User: The target is dephospho-CoA kinase from Armatimonadota.

Target sequence: MAAQAPKRRIAITGGICEGKSTVCGYLRELGYAVANADEAAREVFEEEPVQRALALALGCEAPVSRQQVRDRLALDPDFRRTLNRITHPRILERLDQLEASFVEVPLLVEACLQGRFDRVWVVTCGPEEQLRRLAQRLGSKAEARRLMATQLPTRAKIPFADAVIRTNRPESDVQAFVAELASREFAGAG

Starting minibinder: GLLERLFKKLKKKKPDVNPSFLRKVIKEIIEYLLEILGLDDEEIVEKVLEIFKNGGFSKFAEEYYD

Here is the predicted structure of the unmutated complex.
């Protein structure tokens, strides 16, 4: 029966421009479902009970926009605790209900979500290549450095990984490695 | 200081991790929380402990710090 044993759920994380979407693409080509935690969080923000609690906390009428929340956080950083109390329980429930074997979670470590998953894969190209890729996208090395600094450096995420996928290698090598890792987790007769 | 306080707490939870490696990881996280998020010492302690509470700490990751 399809529902009798829980399947392994693997978080895929890593820094901006380090190749998470490429790895997720390879997994989809192999036939795995890949969910996105940011989409789940956006959906939670729109849920009626969450909206009602946010409106009450802000002293306004629903619907509450993300801009209203950002504006309040700018004026009152302590509102972060209230926001988290309202949203995090539902985000955690939503993440636990995802049926995809893989979930892309860019801020996994920063949000302390590692324990919600059976495995953590960190995707990295290394900090020099990350800077190069982001600087090329933004047209400015200085701007790229500033944006990279807004996230926990990937080397500090790696200690929480069960596997590290390096994307500063030929695409065929990366694809083969991803297939091997997935096979180890789900080569299923075992 | 803050680094040493956190190191002592986390060393007890991760006795098999190389102490120098553990210290480097804690330092990197502290710097992020202080410099980017502007947290005070007690907020940093709470957040670091929460980060380590929710995941396994892998010994193989040590090779990525050198």
């Amino acid at each position: 029966m399809a529902a009798q044993a829980p399947k392994r759920r693997i978080a895929i994380t890593g820094g901006i421009c380090e190749g998470k979407s490429t790895v997720c693409g390879y997994l989809r080509e192999l036939g795995y479902a890949v969910a996105n935690a940011d989409e789940a969080a956006r959906e939670v923000f729109e849920e009626e009970p969450v909206q009602r609690a946010l409106a009450l906390a802000l002293g306004c009428e629903a619907p509450v926009s993300r801009q209203q929340v950002r504006d309040r956080l700018a004026l009152d950083p302590d509102f972060r605790r209230t926001l988290n109390r309202i949203t995090h329980p539902r985000i955690l429930e939503r993440l636990d209900q995802l049926e995809a074997s893989f979930v892309e979670v860019p801020l996994l470590v920063e949000a302390c979500l590692q324990g919600r998953f059976d495995r953590v894969w960190v995707v990295t190209c290394g900090p020099e290549e990350q800077l190069r890729r982001l600087a090329q996208r933004l047209g400015s090395k200085a701007e790229a450095r500033r944006l990279m600094a807004t996230q926990l450096p990937t080397r500090a995420k790696i200690p929480f990984a069960d596997a590290v996928i390096r994307t500063n290698r030929p695409e065929s090598d990366v694809q083969a490695f991803v297939a091997e890792l997935a096979s180890r987790e789900f080569a299923g007769a075992g | 200081g803050l680094l040493e306080r956190l190191f002592k707490k986390l060393k007890k939870k991760k006795p098999d991790v190389n102490p120098s490696f553990l210290r480097k990881v804690i330092k990197e996280i502290i710097e992020y929380l202080l410099e980017i998020l502007g947290l005070d010492d007690e907020e940093i302690v709470e957040k670091v402990l929460e980060i380590f509470k929710n995941g396994g700490f892998s010994k193989f990751a040590e090779e990525y710090y050198d």

All structures and outcomes here are computed predictions, untested by experiment.

In the binder, Tyr32 on helix 2 rests against the target's Glu110, Thr150, Gln151 and Leu152, while Lys47 and Glu50 on helix 3 touch its Cys112. What's the verdict on Y32N/K47R/E50G?

Advisor: Unfavourable, with weaker predicted binding, so the starting design remains the parent. The variant cannot be placed reliably on the target. Losing the broad tyrosine ring may matter, and glycine may loosen helix 3, but the three effects can't be separated.

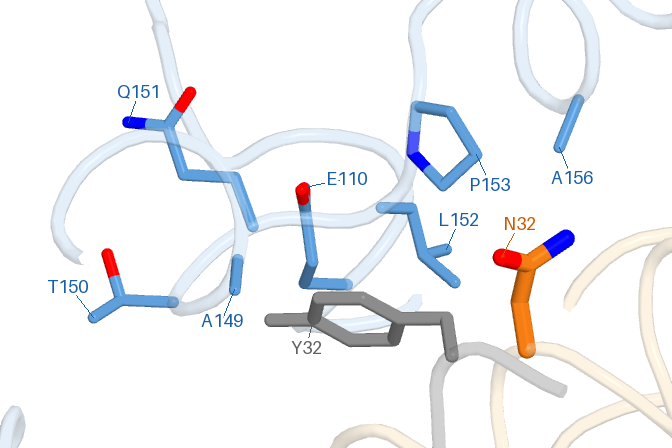
Y32N, with the old side chain in gray, the new one in orange, and target residues including Glu110, Thr150, Gln151 and Leu152 in blue. Here and below, any dashes link polar atoms that lie close in one sampled model; the text counts only contacts that most of the models share.

User: Binder Ile51, on helix 3, contacts the target's Val109, Cys112 and Phe160, and its backbone hydrogen-bonds to Gln114. How would you describe the impact of I51A on binding?

Advisor: Negative, according to the prediction, and the parent stays. No dependable bound arrangement emerges. Alanine is probably too short to fill the hydrophobic patch that isoleucine covers.

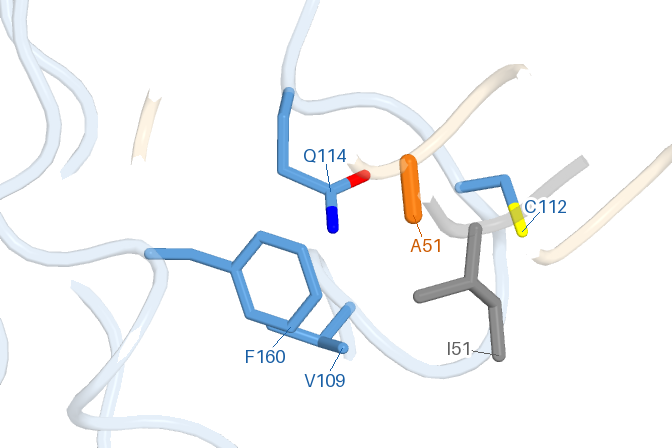
I51A beside the target's Val109, Cys112, Gln114 and Phe160.

User: Glu28, on the binder's helix 2, lies against the target's Pro153 and Arg155. What's the likely effect of E28D?

Advisor: A predicted gain in binding, making this variant the parent. Asp28 keeps the Pro153 contact, adds the target's Ala156 and forms a salt bridge with Arg155, although binder Tyr64 loses touch with target Val164. The shorter side chain seems to position the same negative charge better against the arginine.

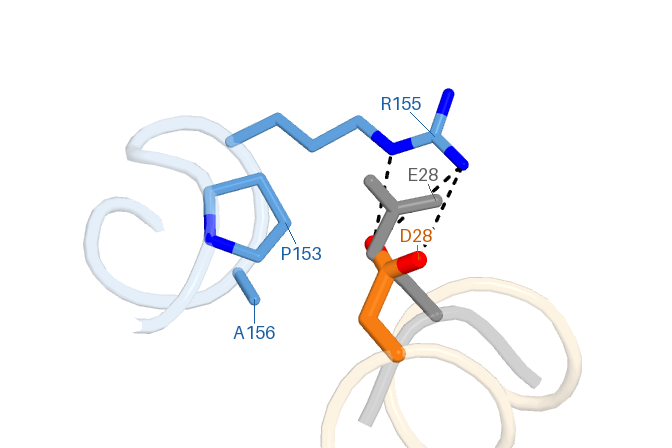
E28D with the target's Pro153, Arg155 and Ala156.

User: On binder helix 2, Val25 touches target Pro159 and Leu37 grazes target Arg80. On helix 4, Tyr64 contacts the target's Ile158 and hydrogen-bonds to its Arg166. Is V25I/L37M/Y64G worth synthesizing if my goal is tighter binding?

Advisor: Probably not; predicted binding looks unchanged, so the parent is kept. Ile25 reaches the target's Arg155, Ala156 and Pro159, and binder Lys24 also meets Arg155, while Met37 and Gly64 make no lasting contact. Better packing at position 25 may offset the missing tyrosine.

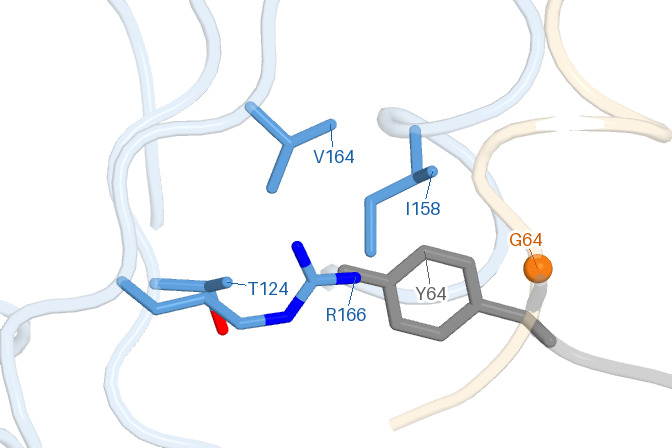
Y64G near the target's Ile158, Val164 and Arg166.

User: Binder Ile36, on helix 2, sits against target Thr150. Explain what I36L does to binding.

Advisor: It leaves modelled binding about the same and isn't carried forward. Leucine touches Thr150 too, suggesting that this contact tolerates different aliphatic shapes.

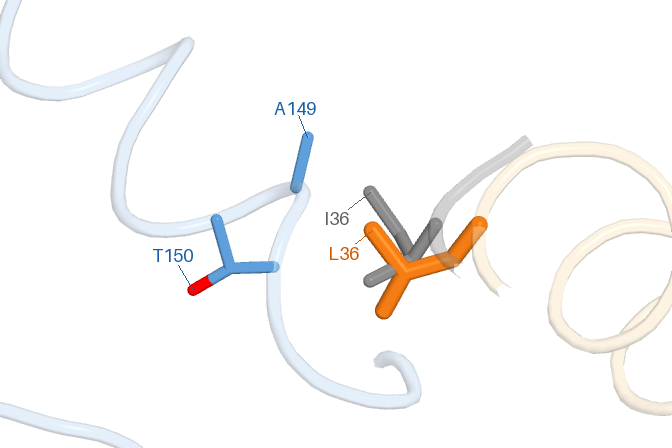
I36L next to the target's Ala149 and Thr150.

User: Phe60, in the binder's loop before helix 4, lies along the target's Asp162, Ala163 and Val164. What's the verdict on F60G?

Advisor: Favourable: predicted binding improves, and this becomes the parent. Gly60 has no consistent contact with the target, so the contacts don't explain the gain. Perhaps glycine lets the loop relax, or the ring was poorly suited to lying beside charged Asp162.

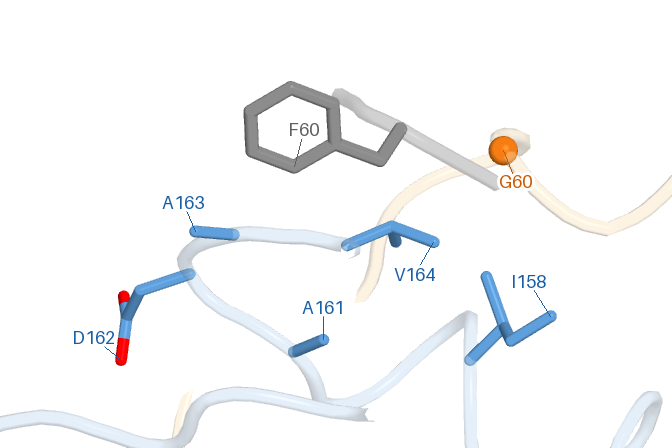
F60G with the target's Asp162, Ala163 and Val164.

User: In the same loop, Phe57 leans on the target's Pro159 and Phe160. How would you describe the impact of F57N?

Advisor: Most likely negative, with weaker computed binding, so the parent stands. Asn57 trades that packing for a hydrogen bond to target Asp162. The loop's backbone bonding shifts too: binder Ser58 releases Pro159, while binder Gly60 pairs with target Ala161. The new bonds apparently don't make up for removing a ring from a nonpolar surface.

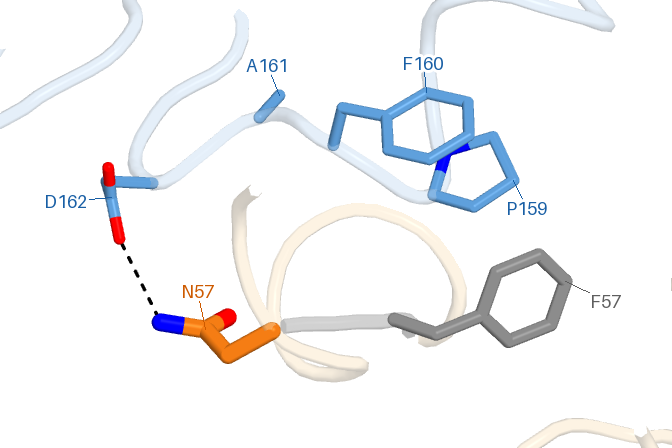
F57N beside the target's Pro159, Phe160 and Asp162.

User: Ala61, on binder helix 4, nestles against the target's Ile158 and Pro159. What's the likely effect of A61H?

Advisor: A loss in binding is expected, so alanine stays. His61 retains Ile158 and hydrogen-bonds to the backbone of target Ala161, but gives up Pro159. Its larger, polar ring may fit poorly where a methyl group sat snugly.

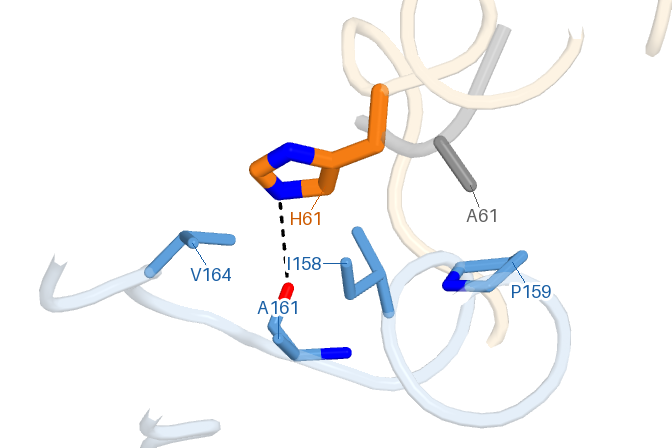
A61H, with the parent overlaid on the new pose, near the target's Ile158, Pro159 and Ala161.

User: Take that same alanine against Ile158 and Pro159. Is A61S worth synthesizing for tighter binding?

Advisor: No, it is predicted to bind far worse, and the parent is unchanged. Ser61 only brushes those two residues. The backbone bond to Pro159 moves from binder Ser58 to Phe57, which loses target Phe160, and binder Ile36 leaves target Thr150. A hydroxyl may be costly to bury in this nonpolar spot, even on a small side chain.

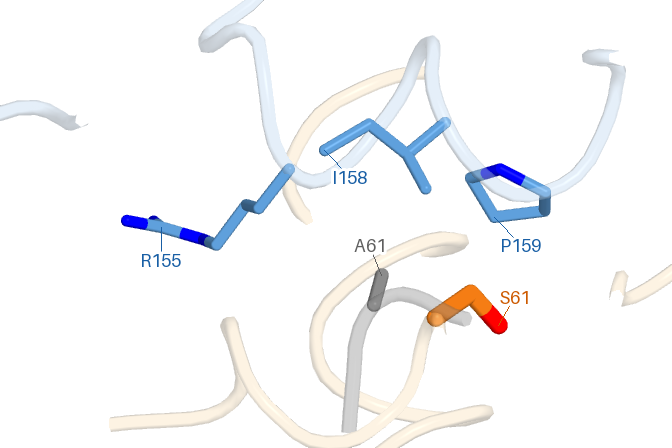
A61S with the target's Arg155, Ile158 and Pro159.

User: The binder's Val25 and Ile36 touch target Pro159 and Thr150 respectively, and its Asn54, on helix 3, meets target Gln114 and Gly115. Explain what V25L/I36V/N54Y does to binding.

Advisor: It enhances predicted binding, and all three mutations enter the parent. Leu25 spans the target's Ala156, Pro159 and Phe160, while Val36 and Tyr54 keep their predecessors' partners. New hydrogen bonds join the backbone of binder Gly38 to target Arg81, and binder Ser58 to the backbone of target Ile158, though the binder's Phe57 and Ala61 lose some packing. Leucine's wider hydrophobic reach could contribute, but no mutation can be credited alone.

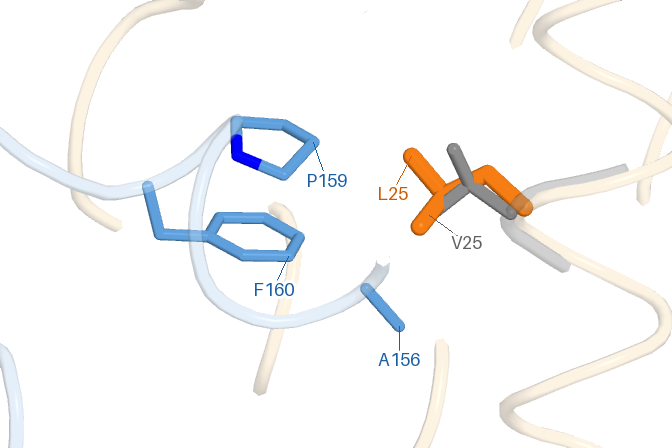
V25L against the target's Ala156, Pro159 and Phe160.

User: Now binder Val36 contacts the target's Thr150, Leu37 its Arg80, and Tyr54 its Gln114 and Gly115. What's the verdict on V36I/L37M/Y54F?

Advisor: Neutral. Computed binding is essentially unchanged, and the parent is retained. Ile36 and Phe54 keep the same partners, Met37 only skims Arg80, and the bond from binder Gly38 to target Arg81 disappears. The tyrosine hydroxyl looks dispensable, unless the mutations mask one another.

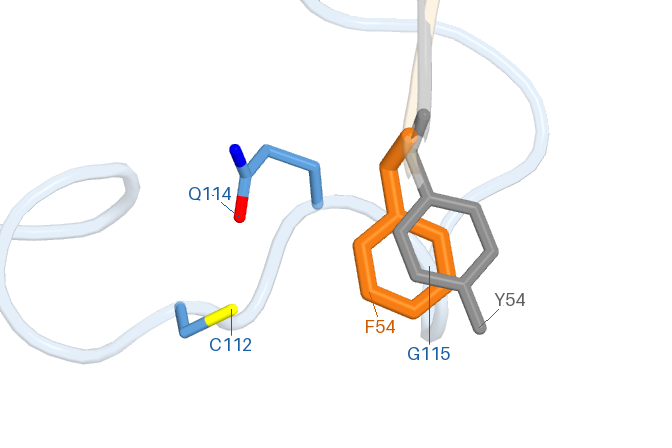
Y54F near the target's Cys112, Gln114 and Gly115.

User: Binder Leu25 covers target Ala156, Pro159 and Phe160. Binder Asp28 touches target Pro153 and pairs with Arg155, and Phe52, on binder helix 3, meets Phe160. How would you describe the impact of L25Y/D28I/F52V?

Advisor: Strongly negative in the prediction, so none is adopted. The binder's placement is too uncertain to read contacts from. Isoleucine cannot form the salt bridge, tyrosine may crowd position 25, and valine may fall short of Phe160; any of these could contribute.

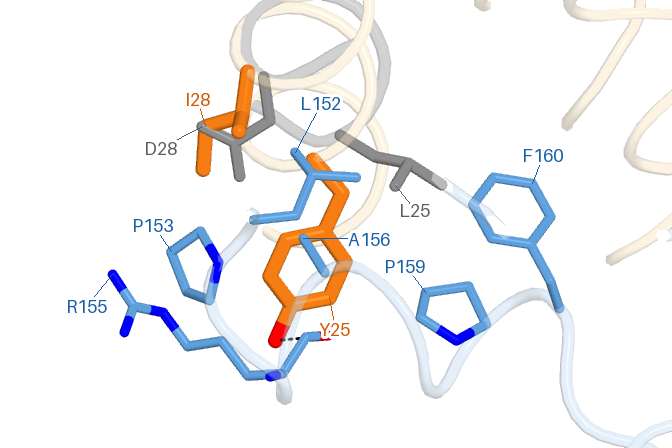
L25Y and D28I with the target's Pro153, Arg155, Ala156, Pro159 and Phe160.

User: Gly56, in the binder's loop, makes only glancing contact with the target's Pro159, Phe160 and Ala161. What's the likely effect of G56K?

Advisor: Likely a gain in binding, as modelled, and this variant takes over as parent. Lys56 makes a backbone-to-backbone hydrogen bond with Pro159, lies along Phe160 and Ala161, and forms a salt bridge with target Asp162. Binder Lys47 loses target Cys112, and binder Ser58 its bond to target Ile158. Lysine plausibly suits the site because its long hydrocarbon stem covers nonpolar surface while its charged tip reaches the aspartate.

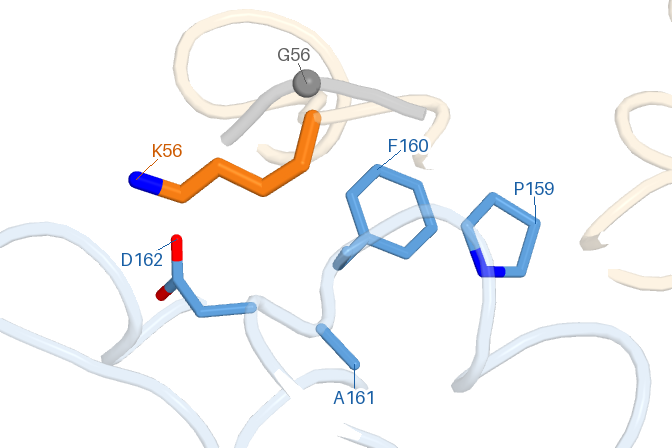
G56K alongside the target's Pro159, Phe160, Ala161 and Asp162.

User: In this parent, binder Phe57 rests on target Pro159, and their backbones share a hydrogen bond. Is F57N worth synthesizing in this setting?

Advisor: No, it is expected to bind worse, so phenylalanine stays. Asn57 hardly reaches the target's Ile158, Pro159 and Ala161. Binder Ala61 regains Ile158, but the binder's Ile29 and Lys56 lose target Phe160 and Ala161 respectively. A loss in two different parents suggests that the ring helps seat the loop.

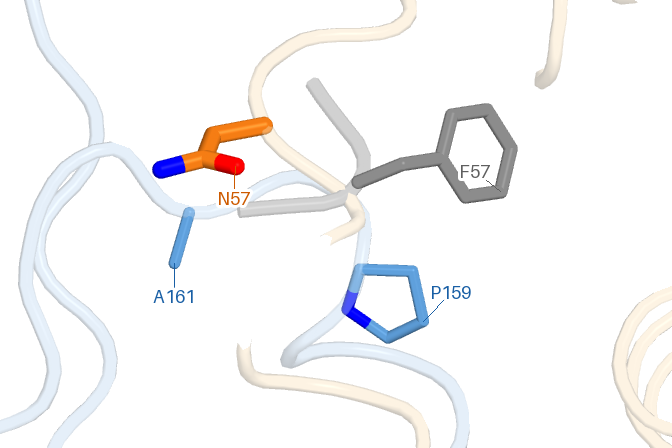
F57N by the target's Pro159 and Ala161.

User: Binder Ile51 contacts the target's Cys112, Phe160 and Gln114, binder Phe57 holds target Pro159, and binder Gly60 has no regular partner. Explain what I51R/F57N/G60K does to binding.

Advisor: It severely impairs predicted binding, and the parent holds. Arg51 still touches Cys112 and Phe160 and hydrogen-bonds to the backbones of target Val109 and Glu110. Asn57 keeps the Pro159 contacts, Lys60 grazes target Ile158 and Val164, and binder Glu63 gains a salt bridge with target Arg166. Binder Ile29 loses target Leu152, but the contacts alone don't explain so large a drop. Burying charge at position 51 may add to the cost seen for F57N alone.

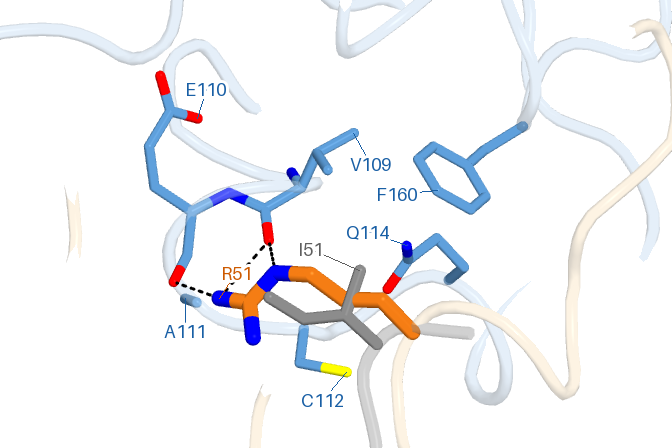
I51R among the target's Val109, Glu110, Cys112 and Phe160.

User: Binder Leu37 only just reaches target Arg80. What's the verdict on L37K?

Advisor: Neutral, with predicted binding about the same, so leucine is kept. Lys37 makes no persistent target contact. This position probably lies at the rim of the interface, consistent with the neutral variants containing methionine there.

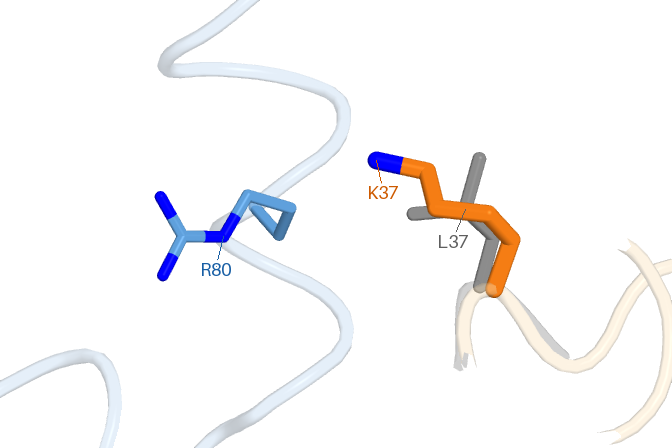
L37K near the target's Arg80.

User: Which design comes out best overall?

Advisor: The one carrying V25L/E28D/I36V/N54Y/G56K/F60G. It is predicted to bind far better than the start, with a confidently modelled interface.

Its sequence: GLLERLFKKLKKKKPDVNPSFLRKLIKDIIEYLLEVLGLDDEEIVEKVLEIFKYGKFSKGAEEYYD

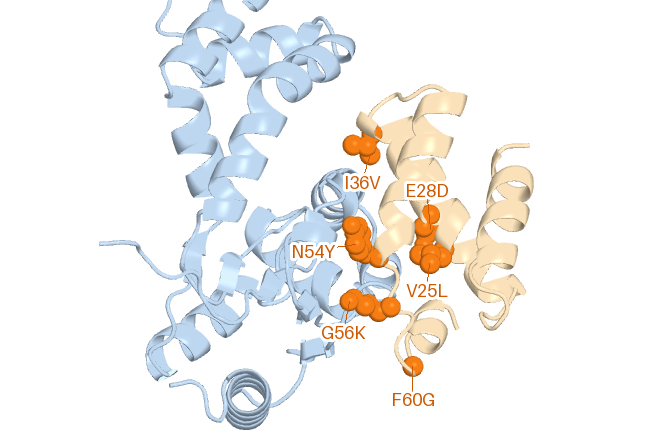
The final complex, with the target in pale blue, the binder in pale orange and side chains that differ from the start as orange spheres.

User: What does this target want from a binder?

Advisor: The predictions favour hydrophobic cover over the target's Pro159 and Phe160 and nearby Leu152 and Cys112. The binder supplies it through Phe21, Leu25, Ile29, Tyr32, Ile51, Phe52, Phe57 and Ala61. Single mutations give the clearest support for a bulky aliphatic side chain at 51, an aromatic ring at 57 and a small nonpolar residue at 61. The evidence for 25, 32 and 52 comes only from combined mutations.

Around that core, they favour well-placed complementary charges: a short acid at binder position 28 for target Arg155, and lysine at 56 for target Asp162. Glycine is preferred to phenylalanine at 60, while 36 accepts several aliphatic residues and 37 appears tolerant.

They argue against shrinking Ile51, putting polar residues at 57 or 61, and replacing several core contacts with very different side chains at once. An extra hydrogen bond is no assurance of better predicted binding when it comes at the expense of nonpolar packing.